Interviewer: The target is an arrestin C-terminal-like domain-containing protein from Oppiella nova: MDRNTYFCGEIININFHMSNRSSKIIRFLPQMVRRTAFKKKYIYLESQELIASNYADPCLENSSQSDIVCIPIPFDCLPTIDCPLIEIKYSINLFVDISDSTEHFDEIPIYIK

The starting design is a 64-residue minibinder: NNNNKKRKIYFYEQLAAGADGKLRLYRLIIEVDEDEEEELTEEEIEKIFRETVKEMDEVLKALQ

A model of the two together, with the target as the first chain:
């Protein structure tokens, strides 16, 4: 990603490089996630929601791949908010799918204007 | 400075659909002072959860 701040309706471009030294097919899976927190004196309520995601083209066994995955941001997303009562935060969670398992390996905060 | 006051912490987690029908993972944390007379029951925690989700949804709707 060349930046961390976006407007609703923009496309997030994620450049990646993968070196697959296994006998399994591996797919890069970035996911845009929203966490909303409602904060009162004695009560904290958080919700988590998948906003958008895309698979990369598969990386074949014993192969290397460089590519771009595009995540279109919905036009109706709420902006990033950080106030005492309510917090809305977005991130790109980076997963890889390996046959029957999904591995999380990074979380990149983003800001929605 | 002796800040060894104990607090009761209630944790509740549920996968539930919001008012818009979208499925979300909710996490609720309730902190009360240890000197509270009564433990919160499961029914009371679930009521607090439902009321808090509703209040949160009302705030979020107002932001749109």
């Amino acid at each position: 990603m060349d930046r961390n701040t976006y407007f609703c309706g923009e496309i997030i471009n994620i450049n990646f490089h993968m070196s697959n030294r296994s006998s399994k097919i591996i797919r890069f899976l970035p996911q845009m996630v929203r966490r909303t927190a409602f904060k009162k004196k004695y009560i904290y309520l958080e919700s988590q929601e998948l906003i958008a995601s895309n698979y990369a083209d598969p990386c074949l066994e014993n192969s290397s791949q460089s590519d771009i995955v595009c995540i279109p941001i919905p036009f109706d997303c709420l902006p990033t908010i950080d106030c005492p009562l309510i917090e809305i935060k977005y991130s790109i969670n980076l997963f890889v799918d390996i046959s029957d398992s999904t591995e999380h390996f990074d979380e990149i905060p983003i800001y929605i204007k | 400075n002796n800040n060894n006051k104990k607090r009761k912490i209630y944790f509740y987690e549920q996968l539930a659909a919001g008012a818009d029908g979208k499925l979300r993972l909710y996490r609720l944390i309730i902190e009360v002072d240890e000197d509270e007379e009564e433990e919160l029951t499961e029914e009371e925690i679930e009521k607090i959860f439902r009321e808090t989700v509703k209040e949160m949804d009302e705030v979020l709707k107002a932001l749109q």

Where do they meet?

Designer: The binder's second strand pairs with the target's strand from Y42 to Q48, while its helix covers a largely hydrophobic patch including target F38, L45 and I86. The structures and changes in binding discussed here all come from prediction, not measurement.

Interviewer: In the binder's helix, M56 rests on target T36, F38 and L45. What does M56Y do?

Designer: It is expected to hurt badly. The model finds no reliable docked arrangement, perhaps because a rigid ring cannot fit where flexible methionine does.

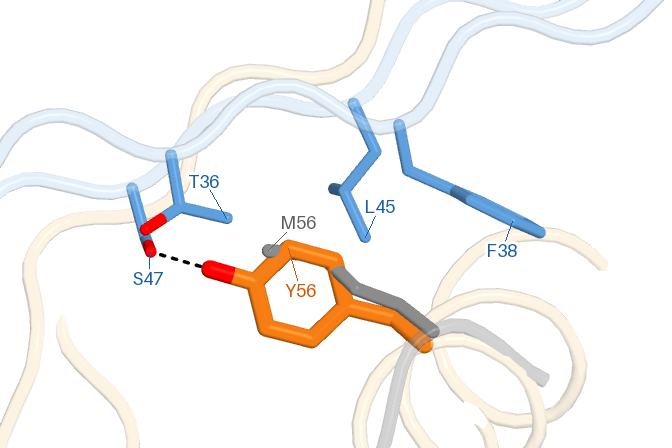
M56Y near target T36, F38, L45 and S47, with the old side chain gray, the new one orange and target residues blue. Each close-up shows one of several predicted models, with close polar atoms joined by dashes; the text follows the consensus of the predictions, so the two can differ.

Interviewer: And M56Q, at the same spot?

Designer: The predicted effect is negative. Glutamine reaches the same three residues, though binder V59 loses target L85. A polar amide probably suits this greasy patch poorly.

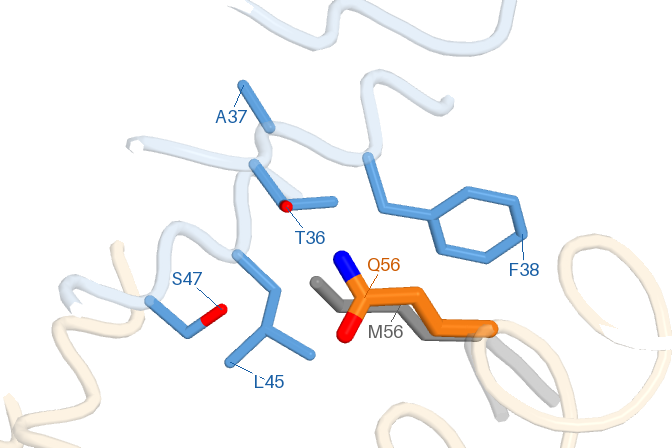
M56Q with target T36, A37, F38, L45 and S47.

Interviewer: On the pairing strand, L28 touches target L45. What about L28F?

Designer: That mutant is less likely to bind, by the model. The ring adds target I43, but binder M56 loses target T36, so the bulk may disturb nearby packing.

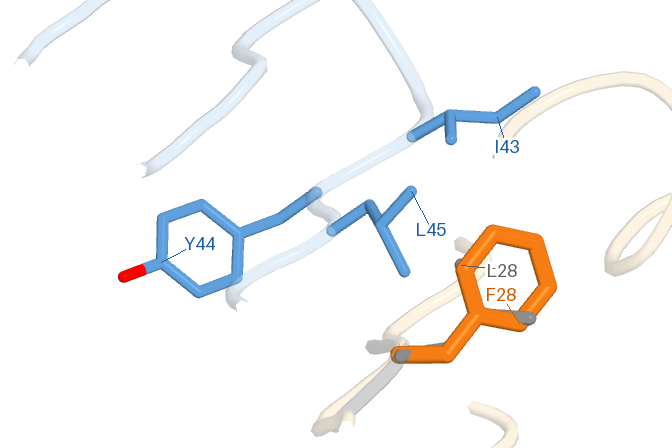
L28F beside target I43, Y44 and L45.

Interviewer: Strand residue R24 lies against target S47 and E49, forming a salt bridge with E49 while near the like-charged R34. How does R24W fare?

Designer: It is predicted to impair binding. Tryptophan only grazes target S47 and Q48, and binder K22 also loses its bridge to E49. Giving up that charge pairing is a plausible cause.

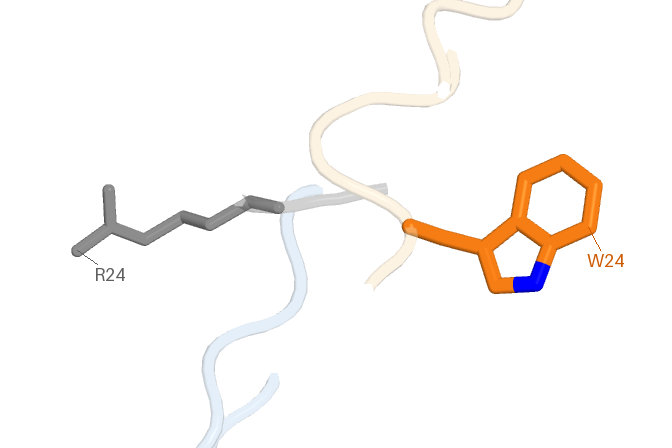
R24W, with the old binder laid onto the new pose and no target residue close enough to draw.

Interviewer: Suppose the leucine against target L45 becomes an acid, L28E?

Designer: That is expected to hurt. Glutamate touches target I43 and L45, but placing a charge among hydrophobic side chains is probably costly.

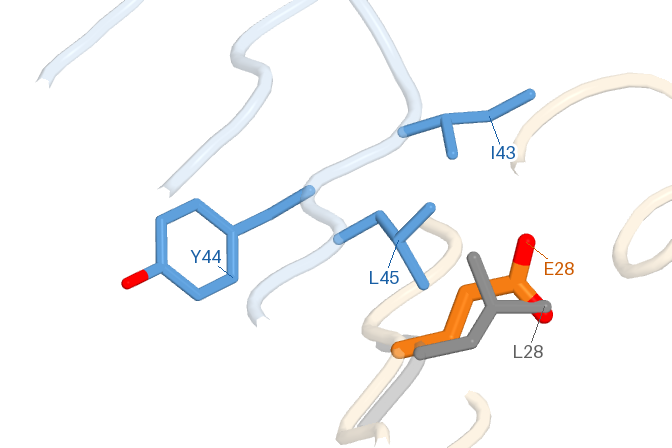
L28E beside target I43, Y44 and L45.

Interviewer: Take L25P+E39D+K61A. L25 makes a backbone hydrogen bond with target Q48; loop residue E39 and helix residue K61 have no lasting target contact.

Designer: The predicted effect is positive, and this becomes the template, the design that further mutants build on. P25 keeps the bond, while D39 and A61 stay off the target. Binder K22 loses its bridge to target E49, and binder R24 no longer sits near target R34. Proline may stiffen the strand, or less repulsion may help, but no single replacement can take the credit.

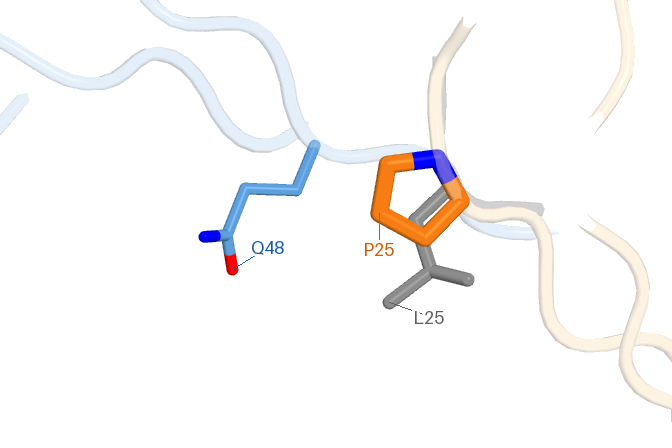
L25P next to target Q48.

Interviewer: What about R24I+R27L+T52L? R24 bridges to target E49, strand residue R27 has a salt bridge and backbone bond with target E46, and helix residue T52 contacts target F38, I43 and L45.

Designer: By the model, this is less likely to bind than the template. Both bridges go, though the backbone bond stays. L52 meets target K40 and I43, and binder V53 and V59 lose target L45 and L85. Lost charge pairing or a displaced helix could be responsible.

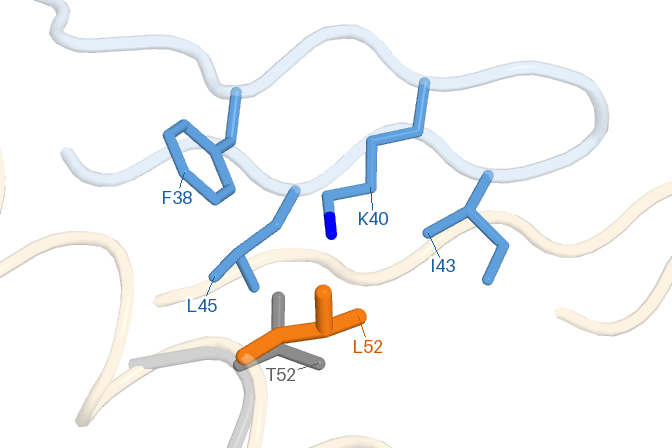
T52L among target F38, K40, I43 and L45.

Interviewer: R50, in the helix, makes no steady contact with the target. And R50E?

Designer: Predicted binding is essentially unchanged, so the template stays. Glutamate makes no steady contact either, which may explain why reversing the charge is tolerated.

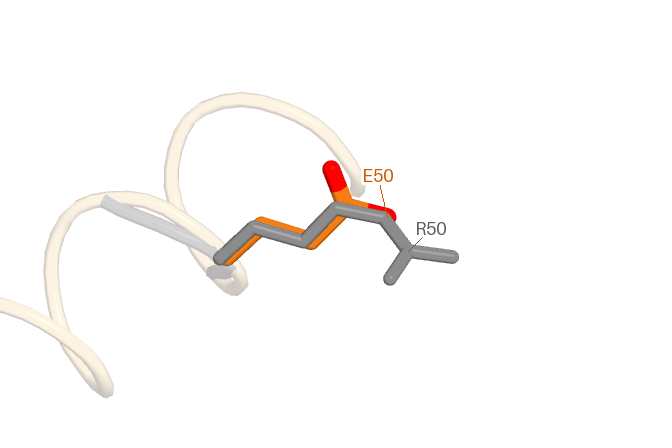
R50E, with no target residue near enough to draw.

Interviewer: Consider Y26N+I30G+L63R. On the strand, Y26 lies on target L45 and S47, and I30 brushes target Y42. In the helix, L63 meets target I81.

Designer: The predicted effect is strongly negative, with no dependable pose. Removing a ring, loosening the strand with glycine and putting charge against isoleucine could each contribute.

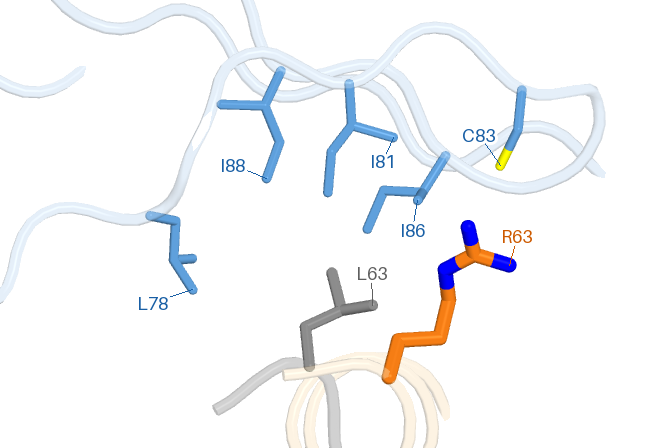
L63R, with the mutant laid onto the earlier design's pose, near target L78, I81, C83, I86 and I88.

Interviewer: How about R24W+R27W+I29L? The arginines bridge to target E49 and E46, and strand residue I29 has side-chain contact and a backbone bond with target Y44.

Designer: It is predicted to impair binding severely. W24 rests on target E49 and L50, W27 on E46, and L29 keeps both Y44 interactions, but neither bridge survives. R24W is unfavorable alone on the earlier template, so it probably contributes.

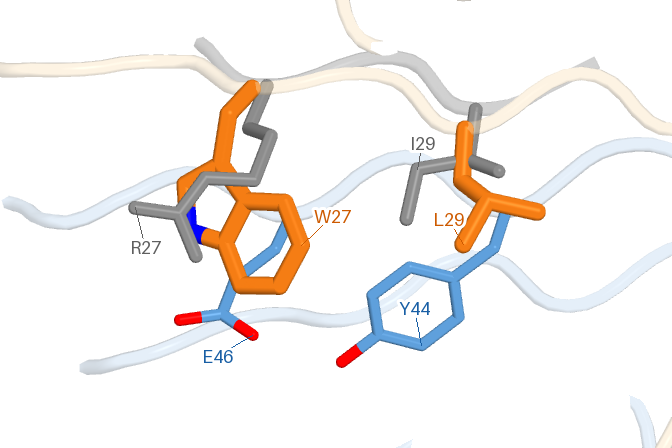
R27W and I29L beside target Y44 and E46.

Interviewer: And R24H+P25T+I30V, where R24 pairs with target E49, P25 bonds to the backbone of Q48 and I30 skims Y42?

Designer: The combination is expected to hurt. H24 hydrogen-bonds to target S47 and E49, while T25 and V30 keep their predecessors' contacts. Binder R7 gains target Y42, but binder R27 and M56 lose packing on target E46 and T36. Hydrogen bonds may not make up for the salt bridge, though the replacements act together here.

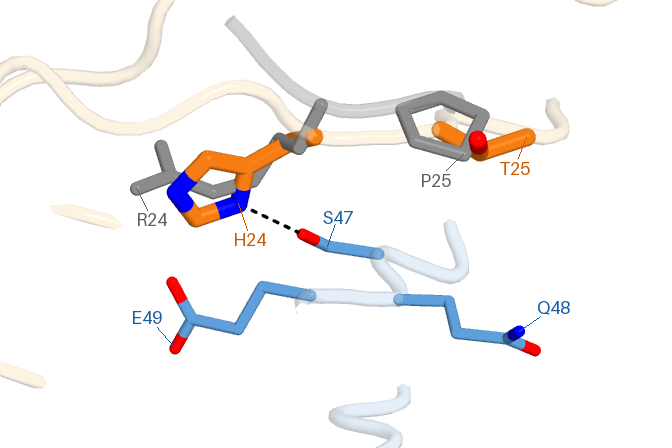
R24H and P25T with target S47, Q48 and E49.

Interviewer: Helix residue V53 sits against target L45. What does V53A do?

Designer: Binding becomes less likely, by the model. Alanine hardly reaches L45, presumably leaving a gap in the hydrophobic packing.

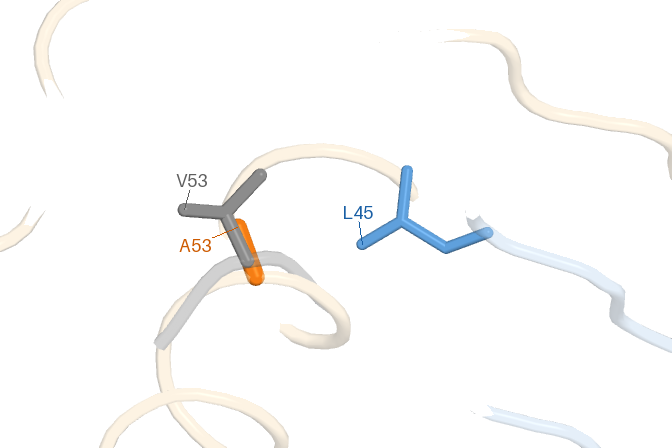
V53A near target L45.

Interviewer: R27 meets target E46 through backbone, packing and charge. What about R27K?

Designer: The predicted effect is neutral, and the template stays. Lysine keeps only the backbone bond, so this salt bridge seems dispensable, at least while the positive charge remains.

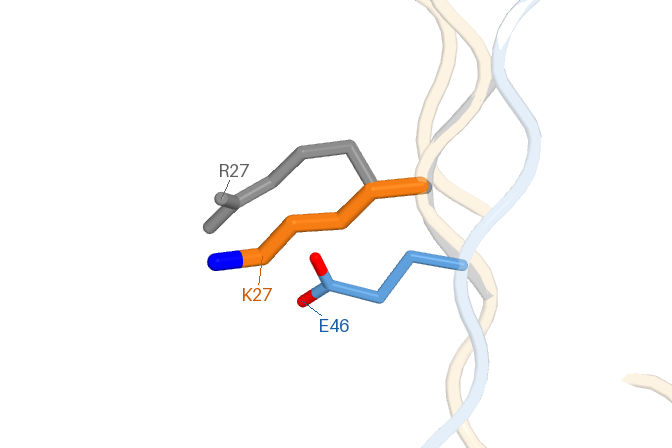
R27K beside target E46.

Interviewer: Take R27Y+I29F+Q64E. R27 pairs with target E46, I29 with Y44, and the terminal Q64 touches target L78.

Designer: This mutant is predicted to impair binding. Both backbone bonds persist and F29 still lies on Y44, but Y27 trades the E46 bridge for contact with target Q48, and E64 scarcely reaches L78. Lost positive charge or weaker terminal packing might explain it.

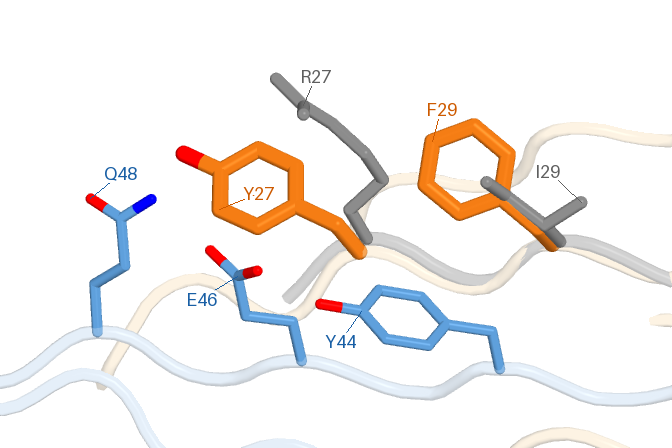
R27Y and I29F with target Y44, E46 and Q48.

Interviewer: F11, on the binder's first strand, has no lasting target contact. How does F11T fare?

Designer: It is predicted to improve binding and becomes the template. Threonine also stays off the target, so contacts do not explain the gain. Its liking for strands might help the binder's own fold.

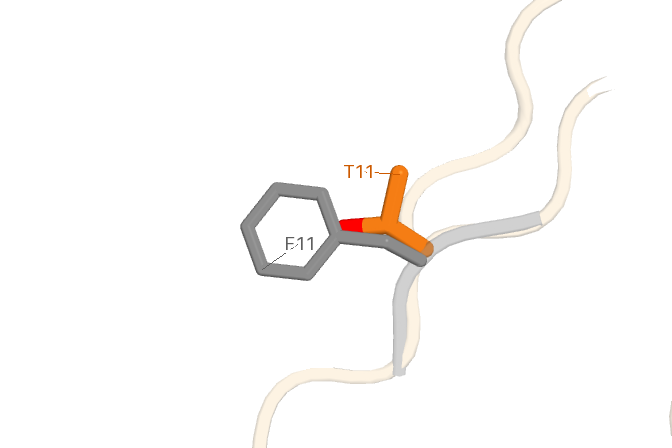
F11T, with no target residue close enough to draw.

Interviewer: And R24H alone, replacing the arginine that touches target S47 and bridges to E49?

Designer: The predicted effect is negative. Histidine touches E49 without a bridge, and binder M56 loses target A37. Being shorter and mostly uncharged, it probably cannot stand in for arginine.

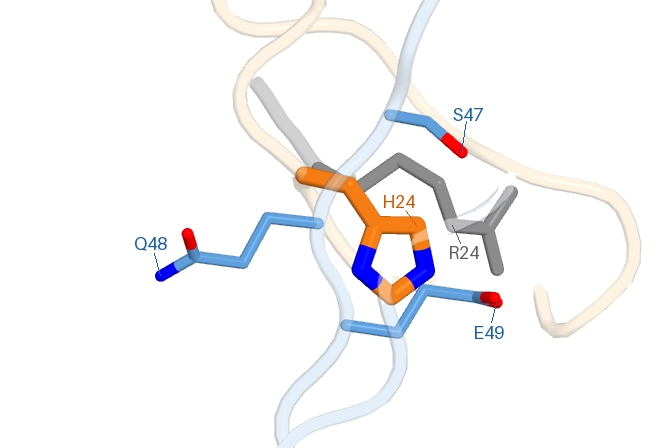
R24H near target S47, Q48 and E49.

Interviewer: What about Y26K, at the tyrosine covering target L45 and S47?

Designer: That is expected to hurt greatly. Lysine touches and hydrogen-bonds to S47 but leaves L45. Binder R24 loses target S47, and binder P25 loses its backbone bond with target Q48. The ring likely anchors this end of the strand pairing.

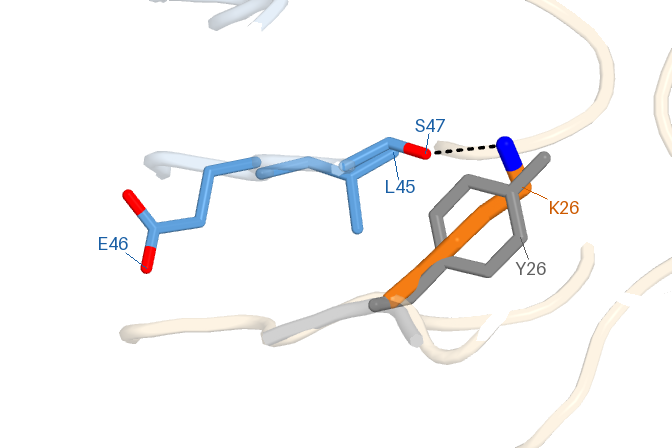
Y26K with target L45, E46 and S47.

Interviewer: Which design comes out best overall?

Designer: The one carrying F11T+L25P+E39D+K61A. It has a confidently modelled interface and is predicted to be far more likely to bind than the start: NNNNKKRKIYTYEQLAAGADGKLRPYRLIIEVDEDEEEDLTEEEIEKIFRETVKEMDEVLAALQ

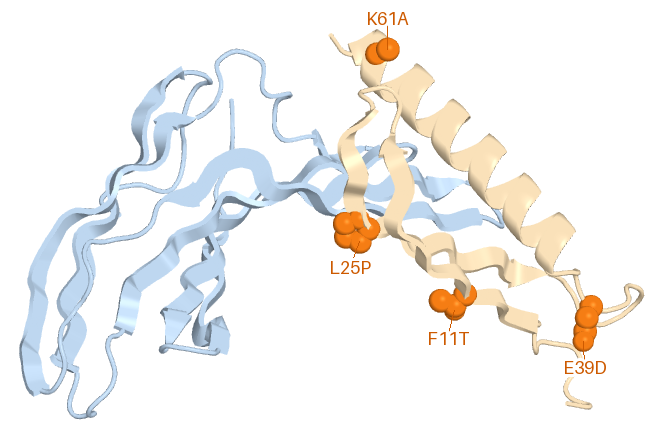
The whole final complex, target pale blue and binder pale orange, with side chains that differ from the start as orange spheres.

Interviewer: So what does this target want from a binder?

Designer: The predictions favor a strand whose backbone pairs with target Y42, Y44, E46 and Q48, plus close hydrophobic packing around target L45. On the binder, that means tyrosine at 26, leucine at 28, valine at 53 and flexible, nonpolar methionine at 56. Binder V59, L60 and L63 extend the cover over target I81, L85, I86 and I88, though none is tested alone. Arginine is favored at 24, facing target E49, while 27 accepts arginine or lysine.

They disfavor larger rings or polar groups at 28 and 56, shrinking 53, losing the ring at 26 and removing the charge at 24. Extra contacts need not help, and positions off the interface, such as 11, can still matter to predicted binding.